User: An aspartate flanked by leucine and alanine side chains marks this site on bacterial thymidylate kinase. How do edits change the fit of a 63-residue minibinder there?

The target sequence is MSEPSFYGNFGELPGKLVIVEGIDGSGKSTQLDLLRKWIVSQGYCAYFSEWNSSPVVRSITKMGKDQHLLSPMTFSLIHAADFADRLDRTILPPLRAGAVVLTDRYIFTAFARDAARRVNPDYVRRVYRFAPRPSAAFYFRVPLDEALNRILAGRPELKHYEAGMDLGLSDDPIESFRLFQRRILDEYERMVPEFGLQVVDATLPITEQQRLVRKIVGPLLNGCLRKPTLPYADLARDQGLTGHYLNELAEEMRAT

The starting binder is MDEYWREILKIWKELYESLKELEEEIKKNGGTNNPEDRKIFEKLTEKLEKKIKRLERLEEEEE

The predicted pose of the binder on its target:
Amino acid sequence: MSEPSFYGNFGELPGKLVIVEGIDGSGKSTQLDLLRKWIVSQGYCAYFSEWNSSPVVRSITKMGKDQHLLSPMTFSLIHAADFADRLDRTILPPLRAGAVVLTDRYIFTAFARDAARRVNPDYVRRVYRFAPRPSAAFYFRVPLDEALNRILAGRPELKHYEAGMDLGLSDDPIESFRLFQRRILDEYERMVPEFGLQVVDATLPITEQQRLVRKIVGPLLNGCLRKPTLPYADLARDQGLTGHYLNELAEEMRAT
Amino acid sequence: MDEYWREILKIWKELYESLKELEEEIKKNGGTNNPEDRKIFEKLTEKLEKKIKRLERLEEEEE
């Protein structure tokens, strides 16, 4: 029993949370999409959540980018607020309903990126201590040069923060991106033993990686909800997981 | 009271506590000289307070 109190205490959630992590170009999203299709084909209810800006912080994020560079600490808190919003709107409701939730990136992305920006790692761990423990957490390990080749071949230019240009690593965006991704990769490697991440060799054939992932995930599906995937609001009503917040969420989503 | 609502409220309160810890650390170190960063920090604080108050009202209505 390595870390009894890091994760938030939600008791036993009937759903299963499966996350994939890795640097851009690792192929993790392909593996997660294949996994989702397989889970659904087996008759289970499955939901996605992605690393995105939330409505709660969207205007603040735009203001920071448009007007001036954000400090790494403030940026870290904005990302944590984004995560908290996604957690209470898209992750916890289906987990309570017994669904499988698939997350492309989780708290470990924040740990890696904030540390790469020199935010104190202990502080960042404390900020995210409310997160539920994943049922399975996969780290898709890929050599940096291979990942960079995959990314740069598919992209005509890099965004400022994506390339780490805010860090002053290099005047050349491609070199800045390389240096920034190196830092992120090093942080993922440190987190493997820290959080017990399940390492998948991302240089293996796609089908072999998927076989390894399914070997771990398959047993987790026992007892999960076996229904067609529904919109979040309908899921809450159908399962009797109705609360004032979930009803408000459904109304908010319809208004958009 | 539904345990789920308490956990949601707890998530936002813990995040708010982290924000207040950062605010205290900034004051202790002489504050930031970046007024734009301070504006963003204040806006985030307002958003979190509004969210927490909203959730607290919803919790009271469940009683």

Expert: The binder lays two helices across the site, with its Trp12 hydrogen-bonded to that aspartate, target Asp88. All structures and outcomes here are computed predictions, with no binding measurements behind them. Each candidate is compared with the baseline, the best design so far, and edits always name binder residues.

User: Is Tyr4Leu with Lys10Gln likely to gain or lose affinity?

Expert: It is predicted to lose affinity. Tyr4, early in the first helix, rests against target Leu92 and Arg96, while Lys10 has no lasting partner. The candidate cannot be placed reliably, so its contacts offer no explanation.

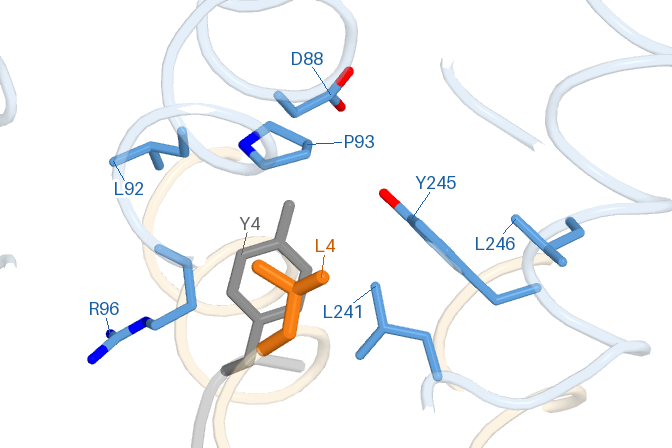
Tyr4Leu near target Leu92 and Arg96, with the old side chain gray, the new one orange and target residues blue. Throughout, dashed lines are the polar contacts of just the one model drawn; the discussion ignores those that don't recur across predictions.

User: Where does Trp12Asn with Asp37Thr land relative to the baseline?

Expert: Far below it, as modelled. Trp12 covers target Ala84, Asp85 and Asp88, and Asp37 on the second helix hydrogen-bonds to target Ser71 and Thr74. No dependable binding arrangement emerges, perhaps because both anchors are disturbed together.

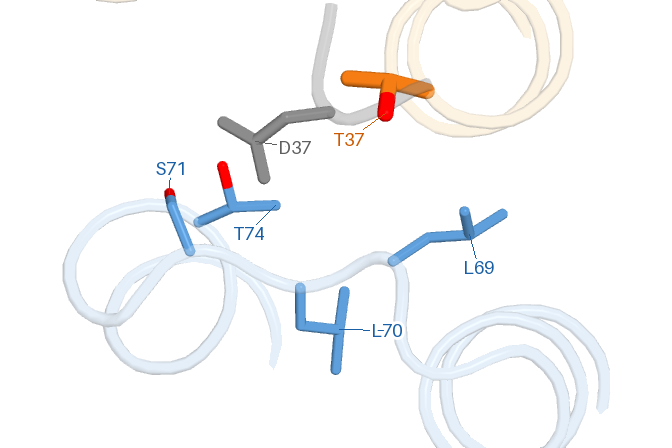
Asp37Thr beside target Ser71 and Thr74.

User: Is complex formation favoured by Ile11Val, Asp37Glu, Lys47Trp and Leu48Met?

Expert: It is predicted to be favoured, and this becomes the baseline. The binder repositions, with Trp47 spanning target Val56, Val57, Ala81 and Asp85 where lysine met Ile60. Val11 keeps target Phe10 and Phe130 but releases Ala84 and Leu87. Glu37 trades its predecessor's hydrogen bonds for contact with target Leu70, and Met48, like the leucine, only grazes Ala81. Tryptophan's broad hydrophobic face plausibly helps, though no edit is isolated.

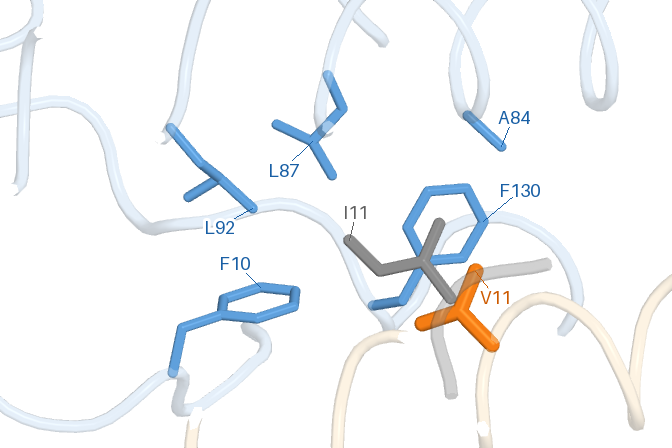
Ile11Val among target Phe10, Ala84, Leu87 and Phe130.

User: How would you categorise Tyr4Leu with Leu22Ile?

Expert: Affinity-reducing, by prediction. Leu4 keeps target Leu92 and Arg96 and adds Pro93, but loses Phe10, which binder Ile8 also lets go. Farther along the first helix, Ile22 holds target Met73 and Leu77 but drops Thr74. Leucine at position 4 may be a poor substitute for a ring beside Phe10.

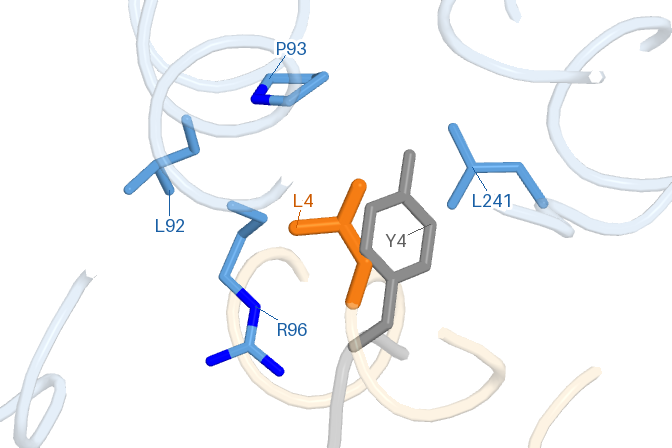
Tyr4Leu near target Leu92, Pro93 and Arg96, with the old binder laid onto the new pose.

User: How do Glu7Asn and Trp12Asp affect recognition of the target?

Expert: Predicted recognition suffers badly. Asp12 replaces a hydrogen-bond donor with a negative charge close to target Asp88, so repulsion is a likely contributor. Asn7 gives up target Phe10 and merely brushes Asn9, and the binder settles differently.

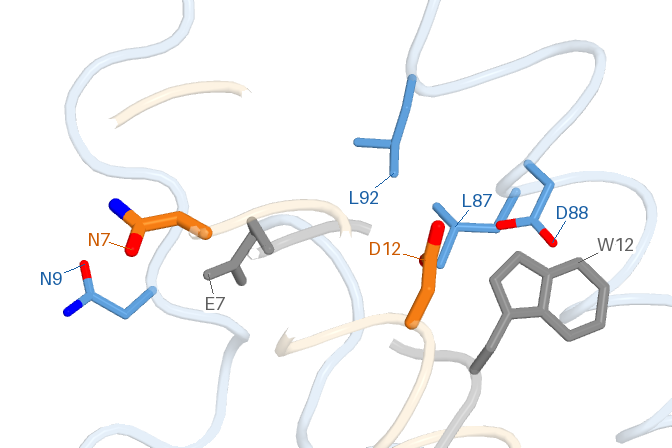
Trp12Asp and Glu7Asn near target Asp88 and Asn9, with the old binder laid onto the new pose.

User: Would Tyr4Lys, Leu15Gln, Glu36Asp and Leu44Ile gain or lose affinity?

Expert: A large loss is expected, with no trustworthy placement. In the baseline, Tyr4 meets target Phe10, Leu92 and Arg96, and Leu44 meets Ile60. Leu15 skims the target's alanine patch around Ala80, and Glu36 skims Met63. Lysine near Arg96 could be repelled, but the edits cannot be separated.

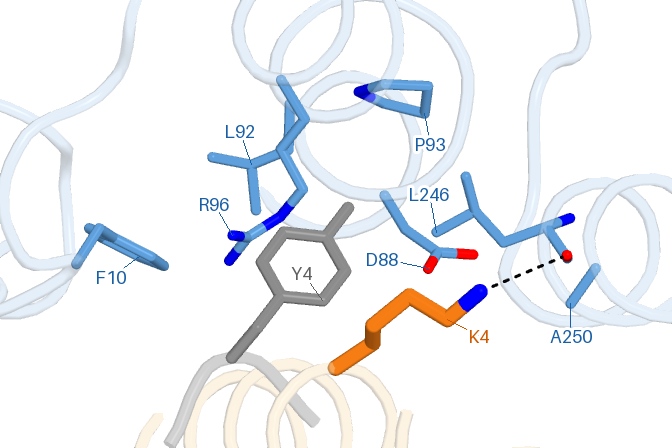
Tyr4Lys near target Phe10, Leu92 and Arg96.

User: Where does a candidate with Glu3His, Tyr4Glu, Glu7Thr and Val11Met land?

Expert: Below the baseline in the prediction. The binder moves, and Glu4 retains target Arg96 but loses Phe10 and Leu92. Met11 also leaves Phe10, reaching Leu87 and Asp88 while keeping Phe130. Thr7 still touches Phe10, and position 3 stays unengaged. Thinner hydrophobic cover of Phe10 may be the cost.

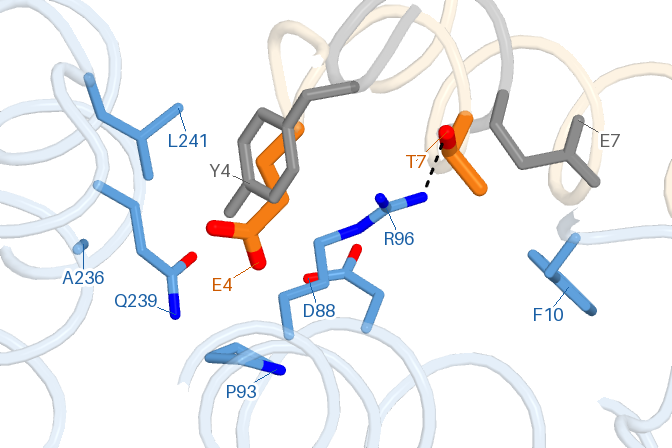
Tyr4Glu and Glu7Thr near target Arg96 and Phe10, with the old binder laid onto the new pose.

User: Do Leu15Ile and Ser18Glu favour or disfavour the complex?

Expert: Neither, as computed, so the baseline stays. Midway along the first helix, Ile15 reaches target Phe130. Glu18 contacts Leu77 and hydrogen-bonds to Tyr123, target residues that serine only grazed. Those gains may be offset by binder Tyr4 leaving Phe10 and Glu37 leaving Leu70.

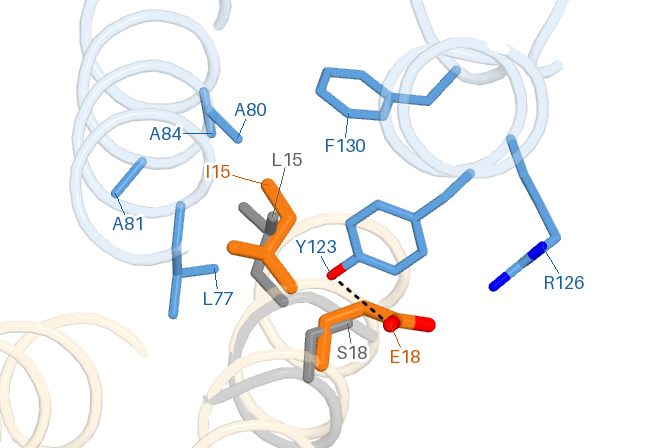
Leu15Ile and Ser18Glu near target Leu77, Tyr123 and Phe130.

User: Which category fits Leu15Gln with Glu37Asp?

Expert: They are predicted to be affinity-reducing. Gln15 meets target Ala80 and hydrogen-bonds to the Val127 backbone, but puts a polar amide in largely nonpolar surroundings. The shorter Asp37 only brushes target Leu70, which binder Met48's helix neighbour Ile40 also releases. Either change could outweigh the new bond.

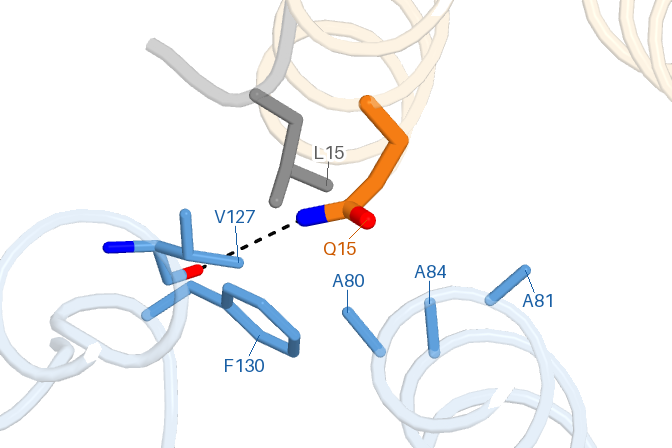
Leu15Gln among target Ala80, Ala84, Val127 and Phe130.

User: What happens to recognition with Asp2Leu, Tyr4Gly, Leu22Ile and Glu37Asp?

Expert: It suffers greatly in the model. Gly4 has no side chain to cover target Phe10 and Leu92, and glycine tends to destabilise helices. As the binder reorients, Leu2 loses a faint contact with target Arg96, and Ile22 swaps Thr74 and Leu77 for Tyr123 and Val127. Asp37 regains hydrogen bonds to target Ser71 and Thr74, without rescuing the candidate.

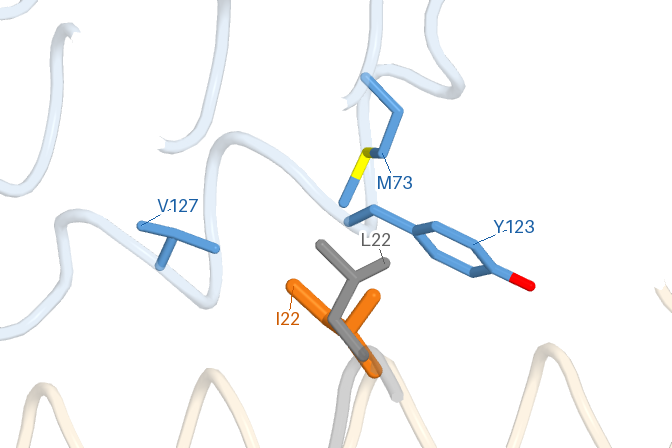
Leu22Ile near target Met73, Tyr123 and Val127, with the old binder laid onto the new pose.

User: Is affinity likely to rise or fall with Glu7Asn, Ile8Phe, Leu15Ile and Leu44Arg?

Expert: It is predicted to fall steeply, and the placement is uncertain. Ile8 normally fits against target Phe10, Asp88 and Leu92, where phenylalanine might crowd, while Arg44 puts a charge where leucine met Ile60. Asn7 alters another Phe10 partner. Ile15 was tolerated earlier, making it a weaker suspect.

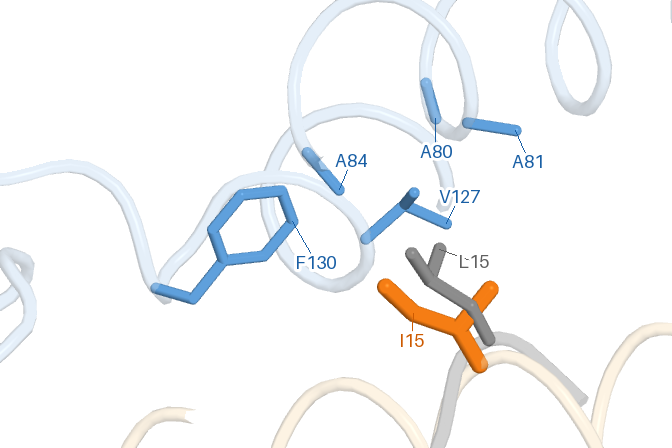
Leu15Ile near target Ala80 and Phe130, with the variant laid onto the earlier design's pose.

User: Where does Glu37Trp with Ile40Met land?

Expert: Above the baseline in the prediction, so both edits carry forward. These second-helix residues face a hydrophobic target loop. Trp37 lies against Leu69 where glutamate met Leu70, and Met40 keeps Leu70 while leaving Met63. Binder Leu15, Ser18 and Glu36 also gain contacts with target Ala80, Leu77 and Gln67, respectively. Covering both loop leucines with nonpolar side chains may explain the gain.

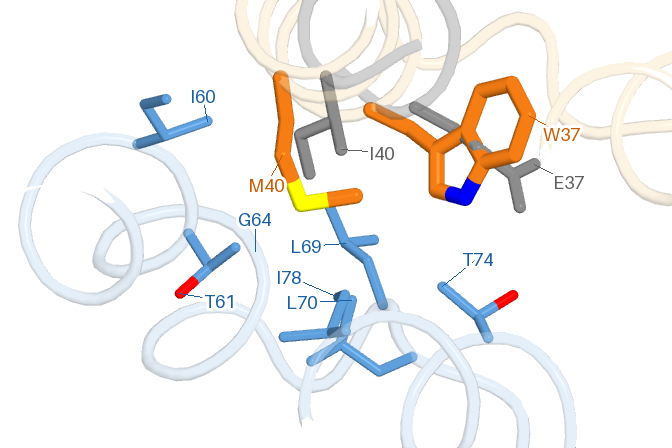
Ile40Met and Glu37Trp beside target Ile60, Leu69 and Leu70.

User: Is the complex favoured or disfavoured by Ile8Ala with Lys43Asn?

Expert: Strongly disfavoured, as modelled. Ala8 loses isoleucine's hold on target Phe10, Asp88 and Leu92, and Asn43 loses lysine's contact with Ile60. The binder is displaced, with Val11 leaving Phe10 too. Both replacements appear too short, though their separate costs are unknown.

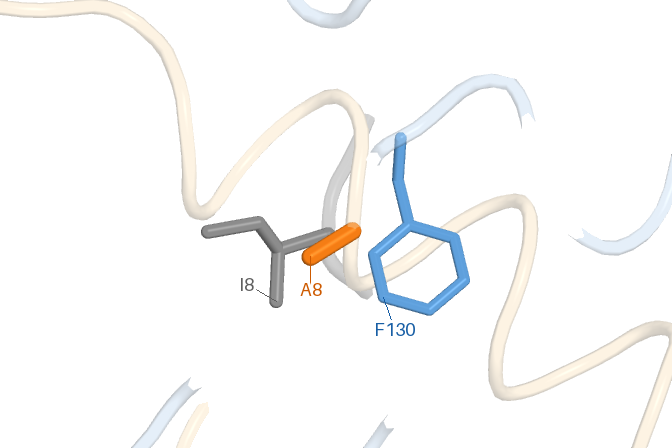
Ile8Ala and target Phe130, with the old binder laid onto the new pose.

User: How would you classify Glu7Lys with Glu36Val?

Expert: Affinity-neutral by prediction, and neither is kept. Lys7 retains target Phe10 and hydrogen-bonds to the Asn9 backbone. Val36 adds target Met63 and Leu69 to glutamate's contact with Gln67, while binder Val11 loses Phe10. The tolerated charge reversal suggests that position 7 need not be acidic.

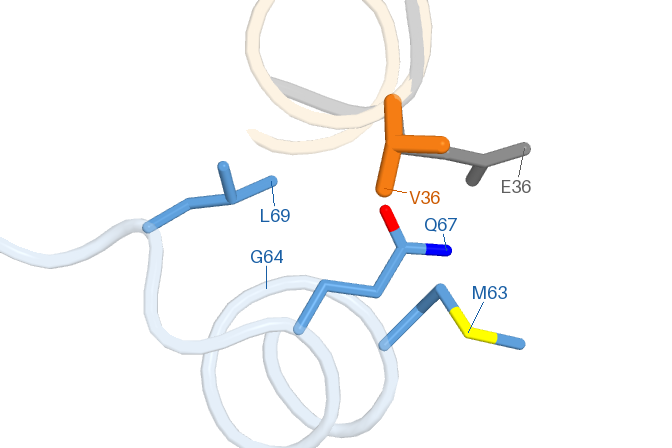
Glu36Val among target Met63, Gln67 and Leu69.

User: How is recognition affected by Asp2Leu, Ser18Ala, Trp37Asp and Leu55Val?

Expert: It is predicted to suffer severely, with no reliable arrangement found. Asp2 and Leu55 have no firm partners in the baseline, whereas Ser18 touches target Leu77 and Trp37 covers Leu69. Replacing that ring with a small charged group is a plausible cause, though the starting binder does accommodate aspartate there.

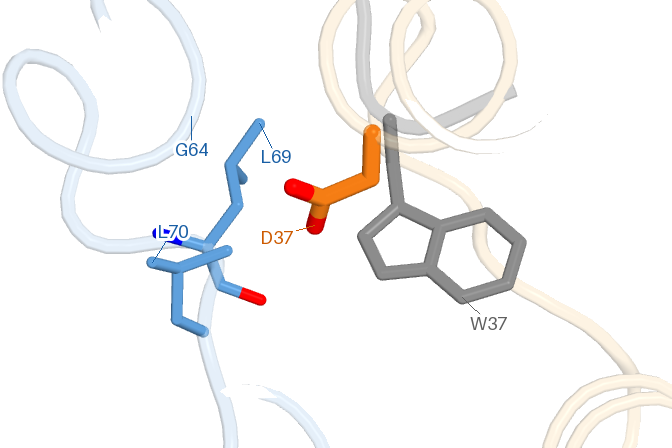
Trp37Asp near target Leu69 and Leu70, with the variant laid onto the earlier design's pose.

User: Is Trp12Tyr with Ile26Leu likely to gain or lose affinity?

Expert: It is predicted to gain, and becomes the baseline. Tyr12 preserves an aromatic ring against target Ala84 and the hydrogen bond to Asp88, adding hydrogen bonds to the backbone of Ala84 and Asp85. Leu26, like isoleucine, only skims target Thr74. The contacts point to tyrosine's hydroxyl, although the edits are not tested apart.

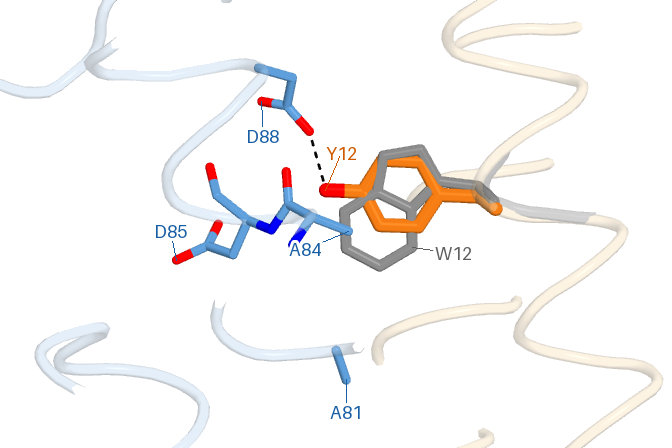
Trp12Tyr beside target Ala84, Asp85 and Asp88.

User: Which design is best overall, and what does this target want?

Expert: That last candidate is best, predicted to be far better than the start, with a confidently modelled interface. It carries Ile11Val, Trp12Tyr, Ile26Leu, Asp37Trp, Ile40Met, Lys47Trp and Leu48Met.

Its sequence is MDEYWREILKVYKELYESLKELEEELKKNGGTNNPEWRKMFEKLTEWMEKKIKRLERLEEEEE

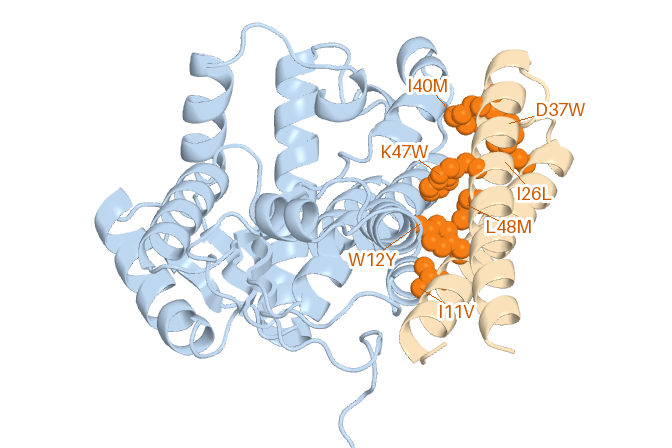
The final complex, with the target pale blue, the binder pale orange and side chains that differ from the start as orange spheres.

Expert: On the binder's first helix, the predictions favour an aromatic hydrogen-bond donor at position 12, facing target Asp88. They favour Tyr4 with the branched hydrophobes Ile8 and Val11 around target Phe10 and Leu92, a nonpolar residue at 15 near Ala80 and Phe130, and leucines at 19 and 22 over Leu77.

On the second helix, they favour large nonpolar side chains: Trp37 at target Leu69, Met40 between Ile60 and Leu70, and Trp47 over Val56 and Val57. Lys43 supplies reach to target Ile60, while binder Lys51 and Asp2 form salt bridges with target Asp88 and Arg96.

With the caution that edits always come in groups, the predictions argue against small polar or acidic residues at 12, replacing Tyr4, shortening positions 8 and 43, and trading hydrophobic cover for an extra hydrogen bond.